The starting design is a 67-residue minibinder that lays a strand along the edge of its target, a RICIN domain-containing protein from Saccharothrix, possibly represented here by a single domain.

Target sequence: MRRPFLTLAVVGGMMLALVSQSGAAIAQSGERLNADYKIRNYATDQFLDSRGTGEVYTNPYYDSRNQEWELVDPQNGAVKIRNVETGMVLDSRGTGEVYTNPDFGDSRNQLWWIGDEDGRGFKVQNVATGMYLDARDSGEVYTNPDYESNNQRWVFHYLRG

Starting design: MSDRRPPKVSYQRRNEDGEPEWVDVPIEDIAPDDPEAIAAAVEAVRRAYGGPLSNVLISFPLPRFRR

A model of the two together, with the target as the first chain:
């Protein structure tokens, strides 16, 4: 099924998850992104989800902090992706397994490049492994090599700043 | 000109097979901290849809991260 496309005219300012104002907009190491997101897989329409055990999966939409994530600690074009409920960060290793762990501070396995946006959302790439966040209909989440697949496309839904 | 994609209003509906799916509707730029603009955008999408919307969410371009 094709998704409907509607274009609406809106008067708006810019953009972004709001980190405006205070402090100069001077880019520097450690810039904080002050916003929470739900992260939906474009292929499955399920939302990235985690719980206190550190397990990561996708589930249908529901209103829970377990499905809410914040982008923190930007460095060198990458960020950590922290679960709002558990306070743990998205993590992965060379096996392709994805989970959350306490923030270790300096682990490249806990850093992700979010980019390559198109109309289907973003690719999310692990800095340590070079592999891409991926999911399938079962709700299983892992990383894989770069595929031209909607299963590696993630929509970031802004919740609050 | 810009690499940035427009913001979107997203909502849940049932597809042709009766299964839930999400619809993403591009909208013109608005500020994330402007609740009146957000409400107006959501209402415009609701009117075009012709009924109540379920589970409404908004997506904005992500900030650029320095490389």
């Amino acid at each position: 099924m094709r998704r409907p496309f509607l274009t609406l005219a809106v008067v708006g300012g810019m953009m972004l998850a709001l980190v405006s104002q205070s402090g100069a907009a001077i880019a520097q190491s450690g810039e904080r992104l002050n916003a929470d997101y739900k992260i939906r897989n474009y292929a499955t329409d399920q939302f990235l989800d985690s719980r206190g055990t550190g397990e990561v999966y996708t589930n249908p939409y529901y209103d829970s902090r377990n499905q809410e994530w914040e982008l923190v600690d930007p460095q060198n074009g990458a960020v950590k992706i922290r679960n709002v409920e558990t306070g743990m960060v998205l993590d992965s290793r060379g096996t392709g397994e994805v989970y959350t762990n306490p923030d270790f501070g300096d682990s490249r396995n806990q850093l992700w490049w979010i980019g390559d946006e198109d109309g289907r959302g973003f690719k999310v790439q692990n800095v340590a492994t070079g592999m891409y966040l991926d999911a399938r209909d079962s709700g299983e989440v892992y990383t894989n090599p770069d595929y031209e697949s909607n299963n590696q496309r993630w929509v970031f839904h802004y919740l609050r700043g | 000109m810009s690499d940035r994609r427009p913001p979107k209003v997203s909502y849940q509906r049932r597809n042709e097979d009766g299964e839930p799916e999400w619809v993403d509707v591009p909208i013109e730029d608005i500020a994330p901290d402007d609740p009146e603009a957000i409400a107006a955008a959501v209402e415009a999408v609701r009117r075009a849809y012709g009924g109540p919307l379920s589970n409404v969410l908004i997506s904005f371009p992500l900030p650029r991260f320095r490389r």

The binder's third strand pairs with the target strand around Y158, while binder W22 and L57 cover target F47 and Y61, and binder D24 forms a salt bridge with target R40. Beyond the third strand, binder L62 and F65 settle into a largely hydrophobic surface that includes target L33, Y37, V79 and F122. Near the other end of the chain, binder R5 and K8 meet the target loop from E117 to G119. All structures here are generated by a model, and all effects on binding are predicted from them rather than measured.

The first mutant carries I58L, in the binder's third strand, and its predicted engagement of the target intensifies. Isoleucine and leucine make the same backbone hydrogen bonding with target Y158, so the local contacts do not explain the gain. The binder does sit a little differently, and moving the side chain's branch away from the backbone may let the strand settle more comfortably. This mutant becomes the working design.

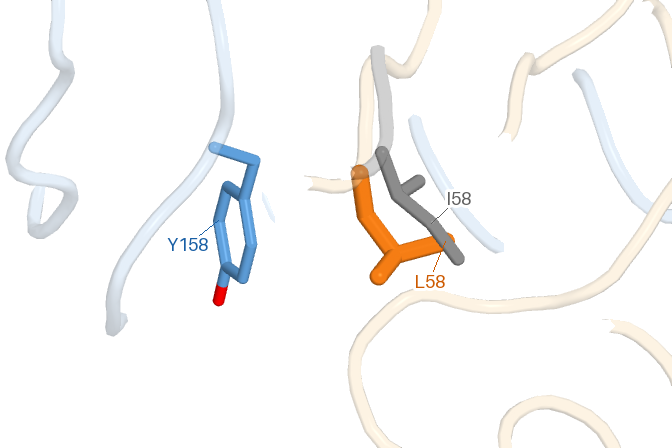
The I58L swap beside target Y158, with the old side chain in gray, the new one in orange and target residues in blue. Here and below, any dashes link polar atoms that lie close in one sampled model; the description keeps to bonds found in a majority of the models.

There is reason to expect that P35E, in the binder's first helix, makes binding neither stronger nor weaker. Neither the proline nor the glutamate keeps up a contact with the target, so the added charge has no evident partner there. The working design retains proline.

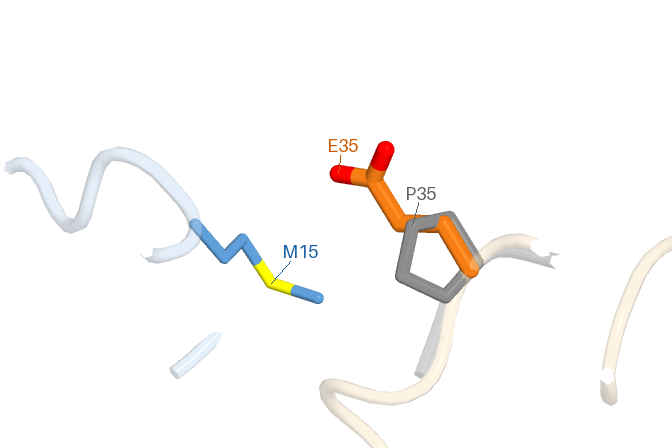
The P35E swap, shown with target M15.

P63R, in the loop after the third strand, is predicted to be unfavorable. The proline only grazes target Y37, whereas the arginine reaches target I26. As the binder repositions, however, its L62 loses contact with target I114 and its F65 with target G77. The rigid proline may help present these hydrophobic neighbors to the target, a service that a long, flexible arginine would not provide. The swap is dropped.

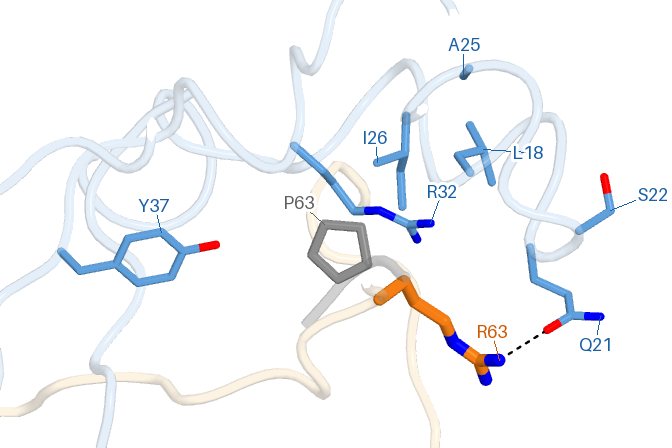
The P63R swap among target residues including I26, R32 and Y37.

With R67K, at the binder's C-terminus, modelled engagement persists essentially unchanged. The arginine brushes target Q75, N76 and G77, and the lysine rests against N76. Both are long and positively charged, and this peripheral site seems to accept either. Arginine stays.

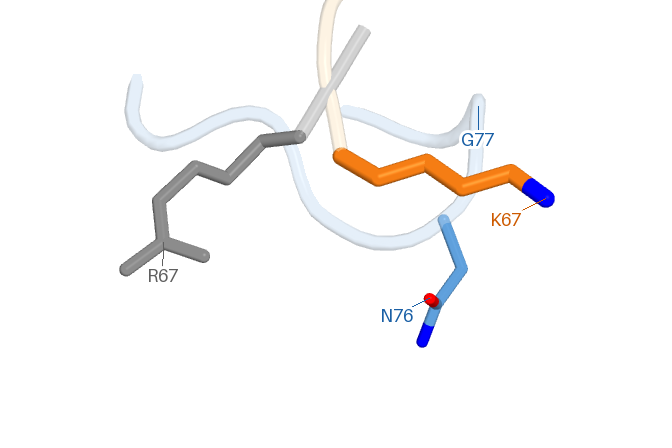
The R67K swap near target N76 and G77, with the old binder overlaid on the new pose.

L57I, in the third strand, can be expected to make binding far weaker. The leucine fits against the rings of target F47, Y61 and H157, but with isoleucine the model finds no reliable placement for the binder. The two residues are equal in size and similarly hydrophobic, so shape is the likely issue: a branch next to the backbone may not fit among these rings. Leucine is kept.

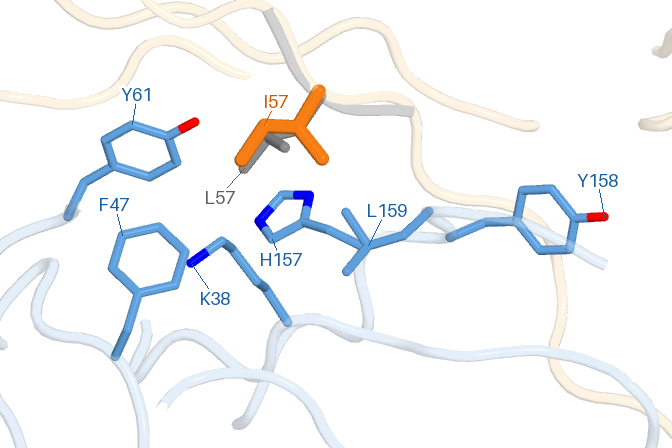
The L57I swap, overlaid on the earlier design's pose, with target F47, Y61 and H157 among the residues drawn.

The prediction for D24S, in the second strand, is strongly unfavorable. The aspartate's salt bridge with target R40 gives way to a glancing contact from the shorter, uncharged serine. In the altered pose, binder S59 also loses its hydrogen bond to the backbone of target F156. The charge pair therefore seems to help position the binder well beyond its own site, and the aspartate remains.

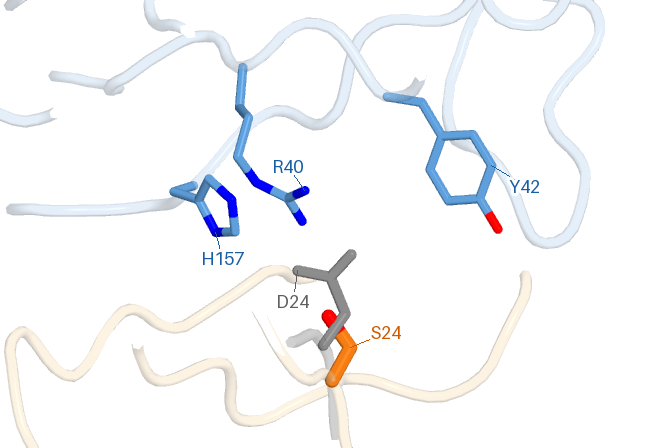
The D24S swap with target R40, Y42 and H157.

Predicted engagement wanes sharply with F60P, just past the third strand. The phenylalanine lies against target Y158, and the proline mutant cannot be placed on the target with confidence. Proline removes the aromatic ring, restricts the backbone and lacks an amide hydrogen, any of which could matter so close to the paired strands. The swap is not carried forward.

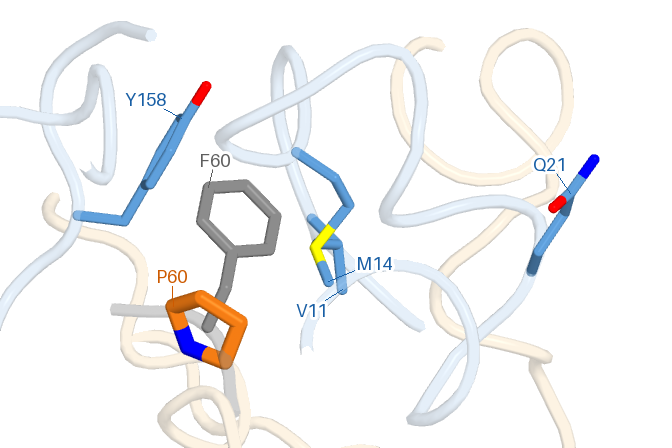
The F60P swap with target V11, M14, Q21 and Y158.

There is reason to expect much weaker binding from F65R, in the C-terminal loop. In the working design, the phenylalanine nestles among target L33, L71, P74, G77 and V79, while the arginine does little more than skim G77. This nonpolar pocket presumably rewards a hydrophobic ring and offers nothing to offset the cost of burying a charge. Phenylalanine stays.

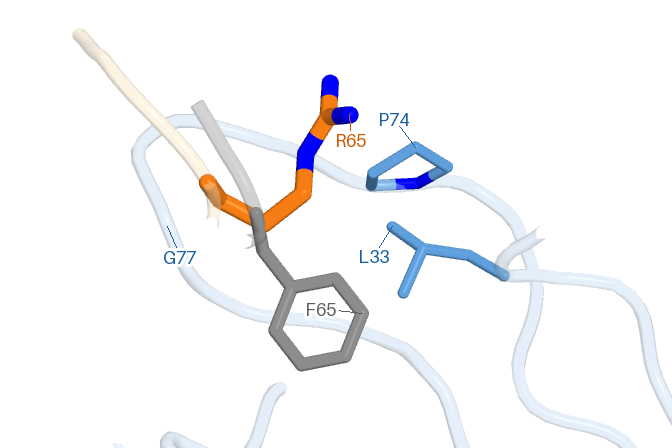
The F65R swap near target L33, P74 and G77, with the old binder overlaid on the new pose.

R5Q, in the N-terminal loop, is predicted to be favorable. The arginine lies against target E117 and D118 but forms no salt bridge with them, and the glutamine keeps those contacts while adding G119. The neighboring chain also draws in, with binder S2 meeting target D116 and binder D3 forming a backbone hydrogen bond with target E117. A smaller, neutral side chain may let this segment lie closer, which appears to count for more than opposing the loop's negative charge. R5Q joins I58L in the working design.

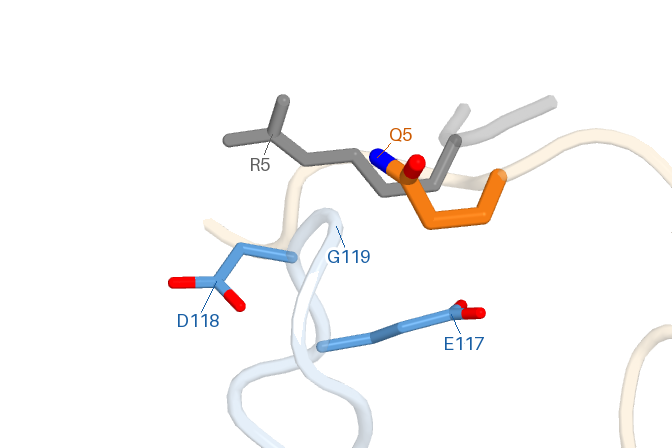
The R5Q swap beside target E117, D118 and G119.

With D24Y, computed engagement of the target falls steeply. The salt bridge with target R40 is no longer possible, and no dependable pose emerges. Tyrosine's bulk may add to the trouble, but the small serine also fares badly here, so the shared loss of negative charge is the simpler explanation. The working design keeps D24.

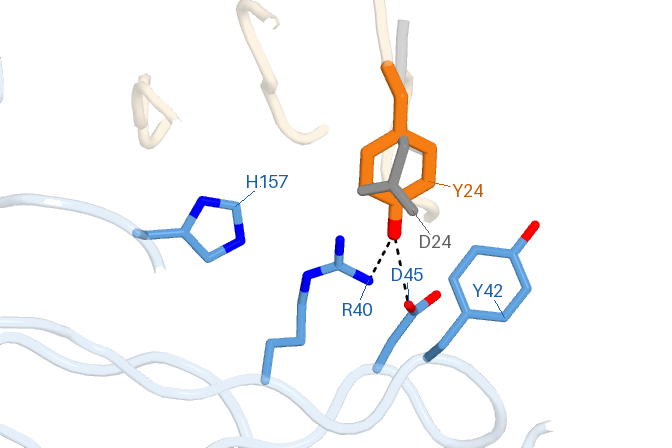
The D24Y swap with target R40, Y42, D45 and H157.

Q12E, in the first strand, can be expected to make binding stronger. The glutamine has no lasting contact with the target, and the glutamate only lightly meets target Y61 as the binder adjusts its position. So faint a contact does not account for the gain, though the new charge might act indirectly. The working design now carries I58L, R5Q and Q12E.

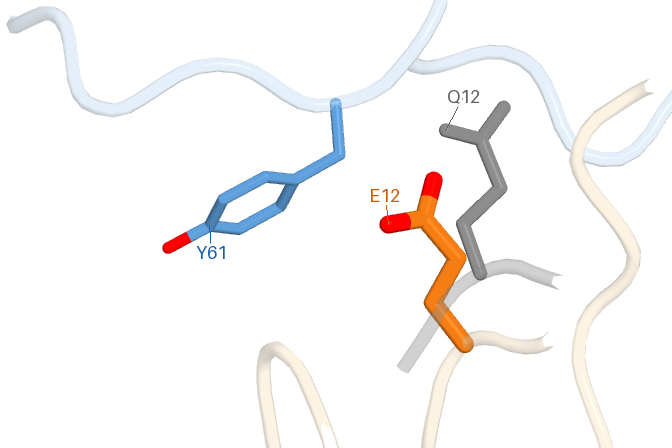
The Q12E swap near target Y61.

S59K, in the third strand, is strongly unfavorable in the prediction. The serine hydrogen-bonds to the backbone of target F156 and to target H157, whereas the lysine mutant has no convincing bound arrangement. A short hydroxyl side chain suits partners this close to the strand, and lysine is probably too long to make the same bonds or fit the space. Serine is retained.

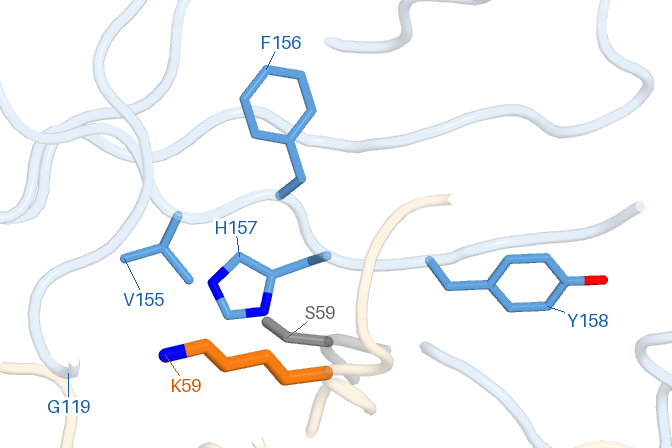
The S59K swap with target G119 and the strand from V155 to Y158.

Predicted engagement holds about level with L53Y, in the loop before the third strand. Neither leucine nor tyrosine stays in contact with the target, and the position appears to have room for a larger, aromatic side chain. With nothing gained, the working design keeps leucine.

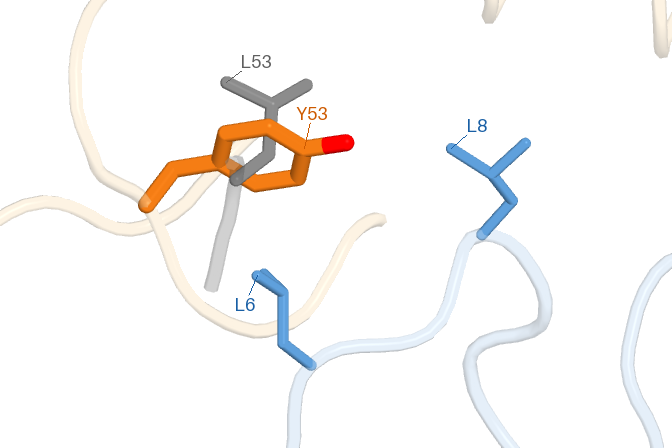
The L53Y swap, shown with target L6 and L8.

There is reason to expect that L57H makes binding weaker. The histidine keeps the leucine's contacts with target Y61 and H157, adds a hydrogen bond to H157 and reaches L159, but it leaves F47. Binder S59 meanwhile loses its own hydrogen bond to target H157. Elsewhere, binder Q5 trades its packing against target G119 for a hydrogen bond to that residue's backbone, and binder W22 and L62 pick up target H157 and L71, respectively. These additions evidently do not compensate. Taken with L57I, the result suggests that the site needs leucine's particular shape along with its nonpolar character, and leucine stays.

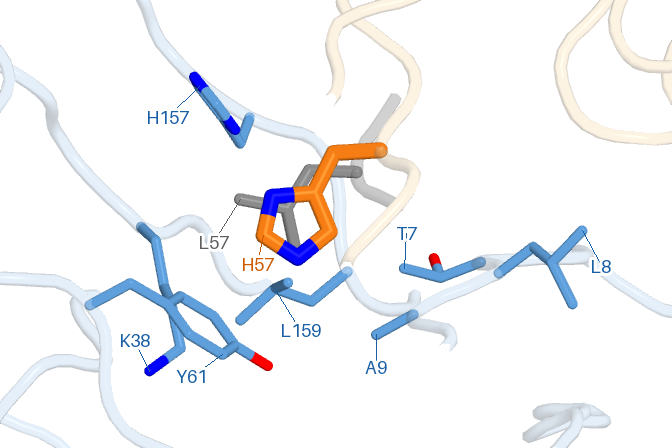
The L57H swap among target residues including K38, Y61, H157 and L159.

D3E, near the N-terminus, has no appreciable predicted effect. In the current working design, the aspartate makes only light contact with target E117 and D118, and the glutamate mutant forms a backbone hydrogen bond with E117. That bond needs no particular side chain, and the swap leaves the same negative charge beside an acidic loop, which may be why little changes. It is not adopted.

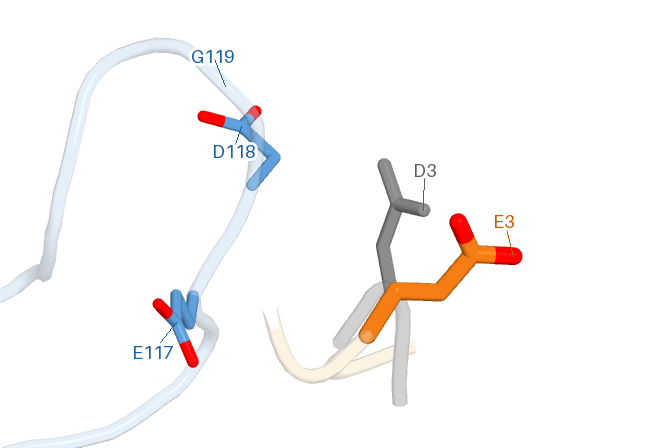
The D3E swap beside target E117, D118 and G119.

With L53Q, modelled engagement wanes greatly. Like the leucine, the glutamine has no persistent target contact, and the rearranged complex even gains a hydrogen bond from the backbone of binder L58 to target H157. The contacts thus leave the loss unexplained. Since tyrosine is tolerated and glutamine is not, hydrophobic bulk here may support the binder's own fold ahead of the third strand. Leucine remains.

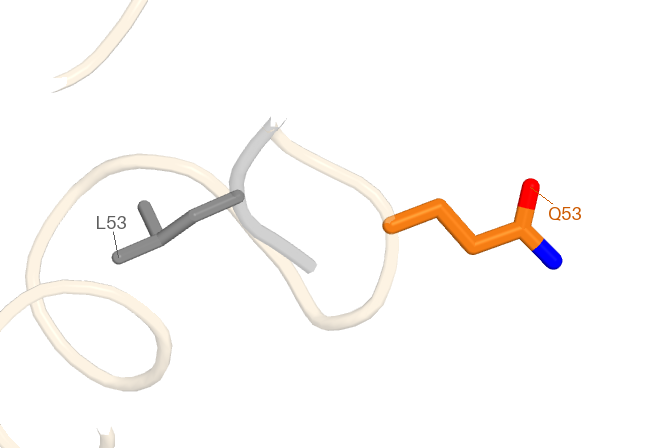
The L53Q swap, with the old binder overlaid on the new pose and no target residue near enough to draw.

The best design overall combines R5Q, Q12E and I58L. It is predicted to bind far better than the starting design, and its interface is modelled with confidence.

Final design: MSDRQPPKVSYERRNEDGEPEWVDVPIEDIAPDDPEAIAAAVEAVRRAYGGPLSNVLLSFPLPRFRR

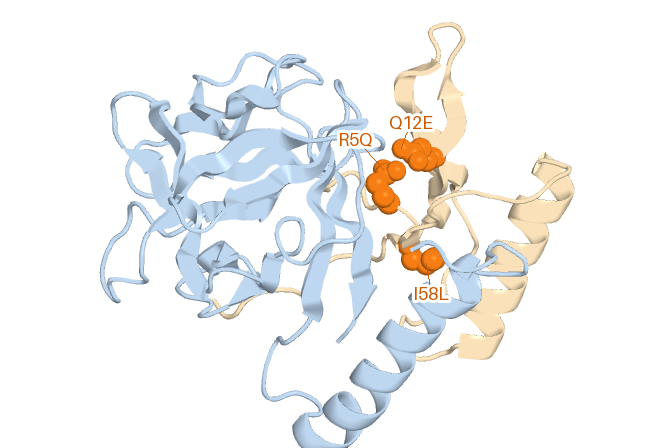
The whole final complex, with the target in pale blue, the binder in pale orange and the side chains that differ from the start as orange spheres.

Against this target, the predictions favor a binder strand paired with target Y158 and flanked by closely fitted side chains. Binder position 57 calls for leucine against target F47, Y61 and H157, position 59 for a small hydrogen-bonding residue such as serine, and position 60 for phenylalanine against Y158. Position 24 needs a negative charge facing target R40, and position 65 a hydrophobic ring in the pocket around target L33, L71 and V79. Binder W22 and L62 also lie against aromatic target residues, and the first helix meets target L8, V10 and L18 through binder E43, V42 and I38, but none of these positions is tested by a swap.

Around that core, the predictions prefer glutamine at binder position 5, glutamate at 12, leucine at 58, proline at 63 and a large hydrophobic residue at 53, while positions 3, 35 and 67 tolerate the swaps tried. They argue against removing the charge at 24, putting isoleucine or histidine at 57, lysine at 59 or proline at 60, introducing arginine at 63 or 65, and placing a polar glutamine at 53.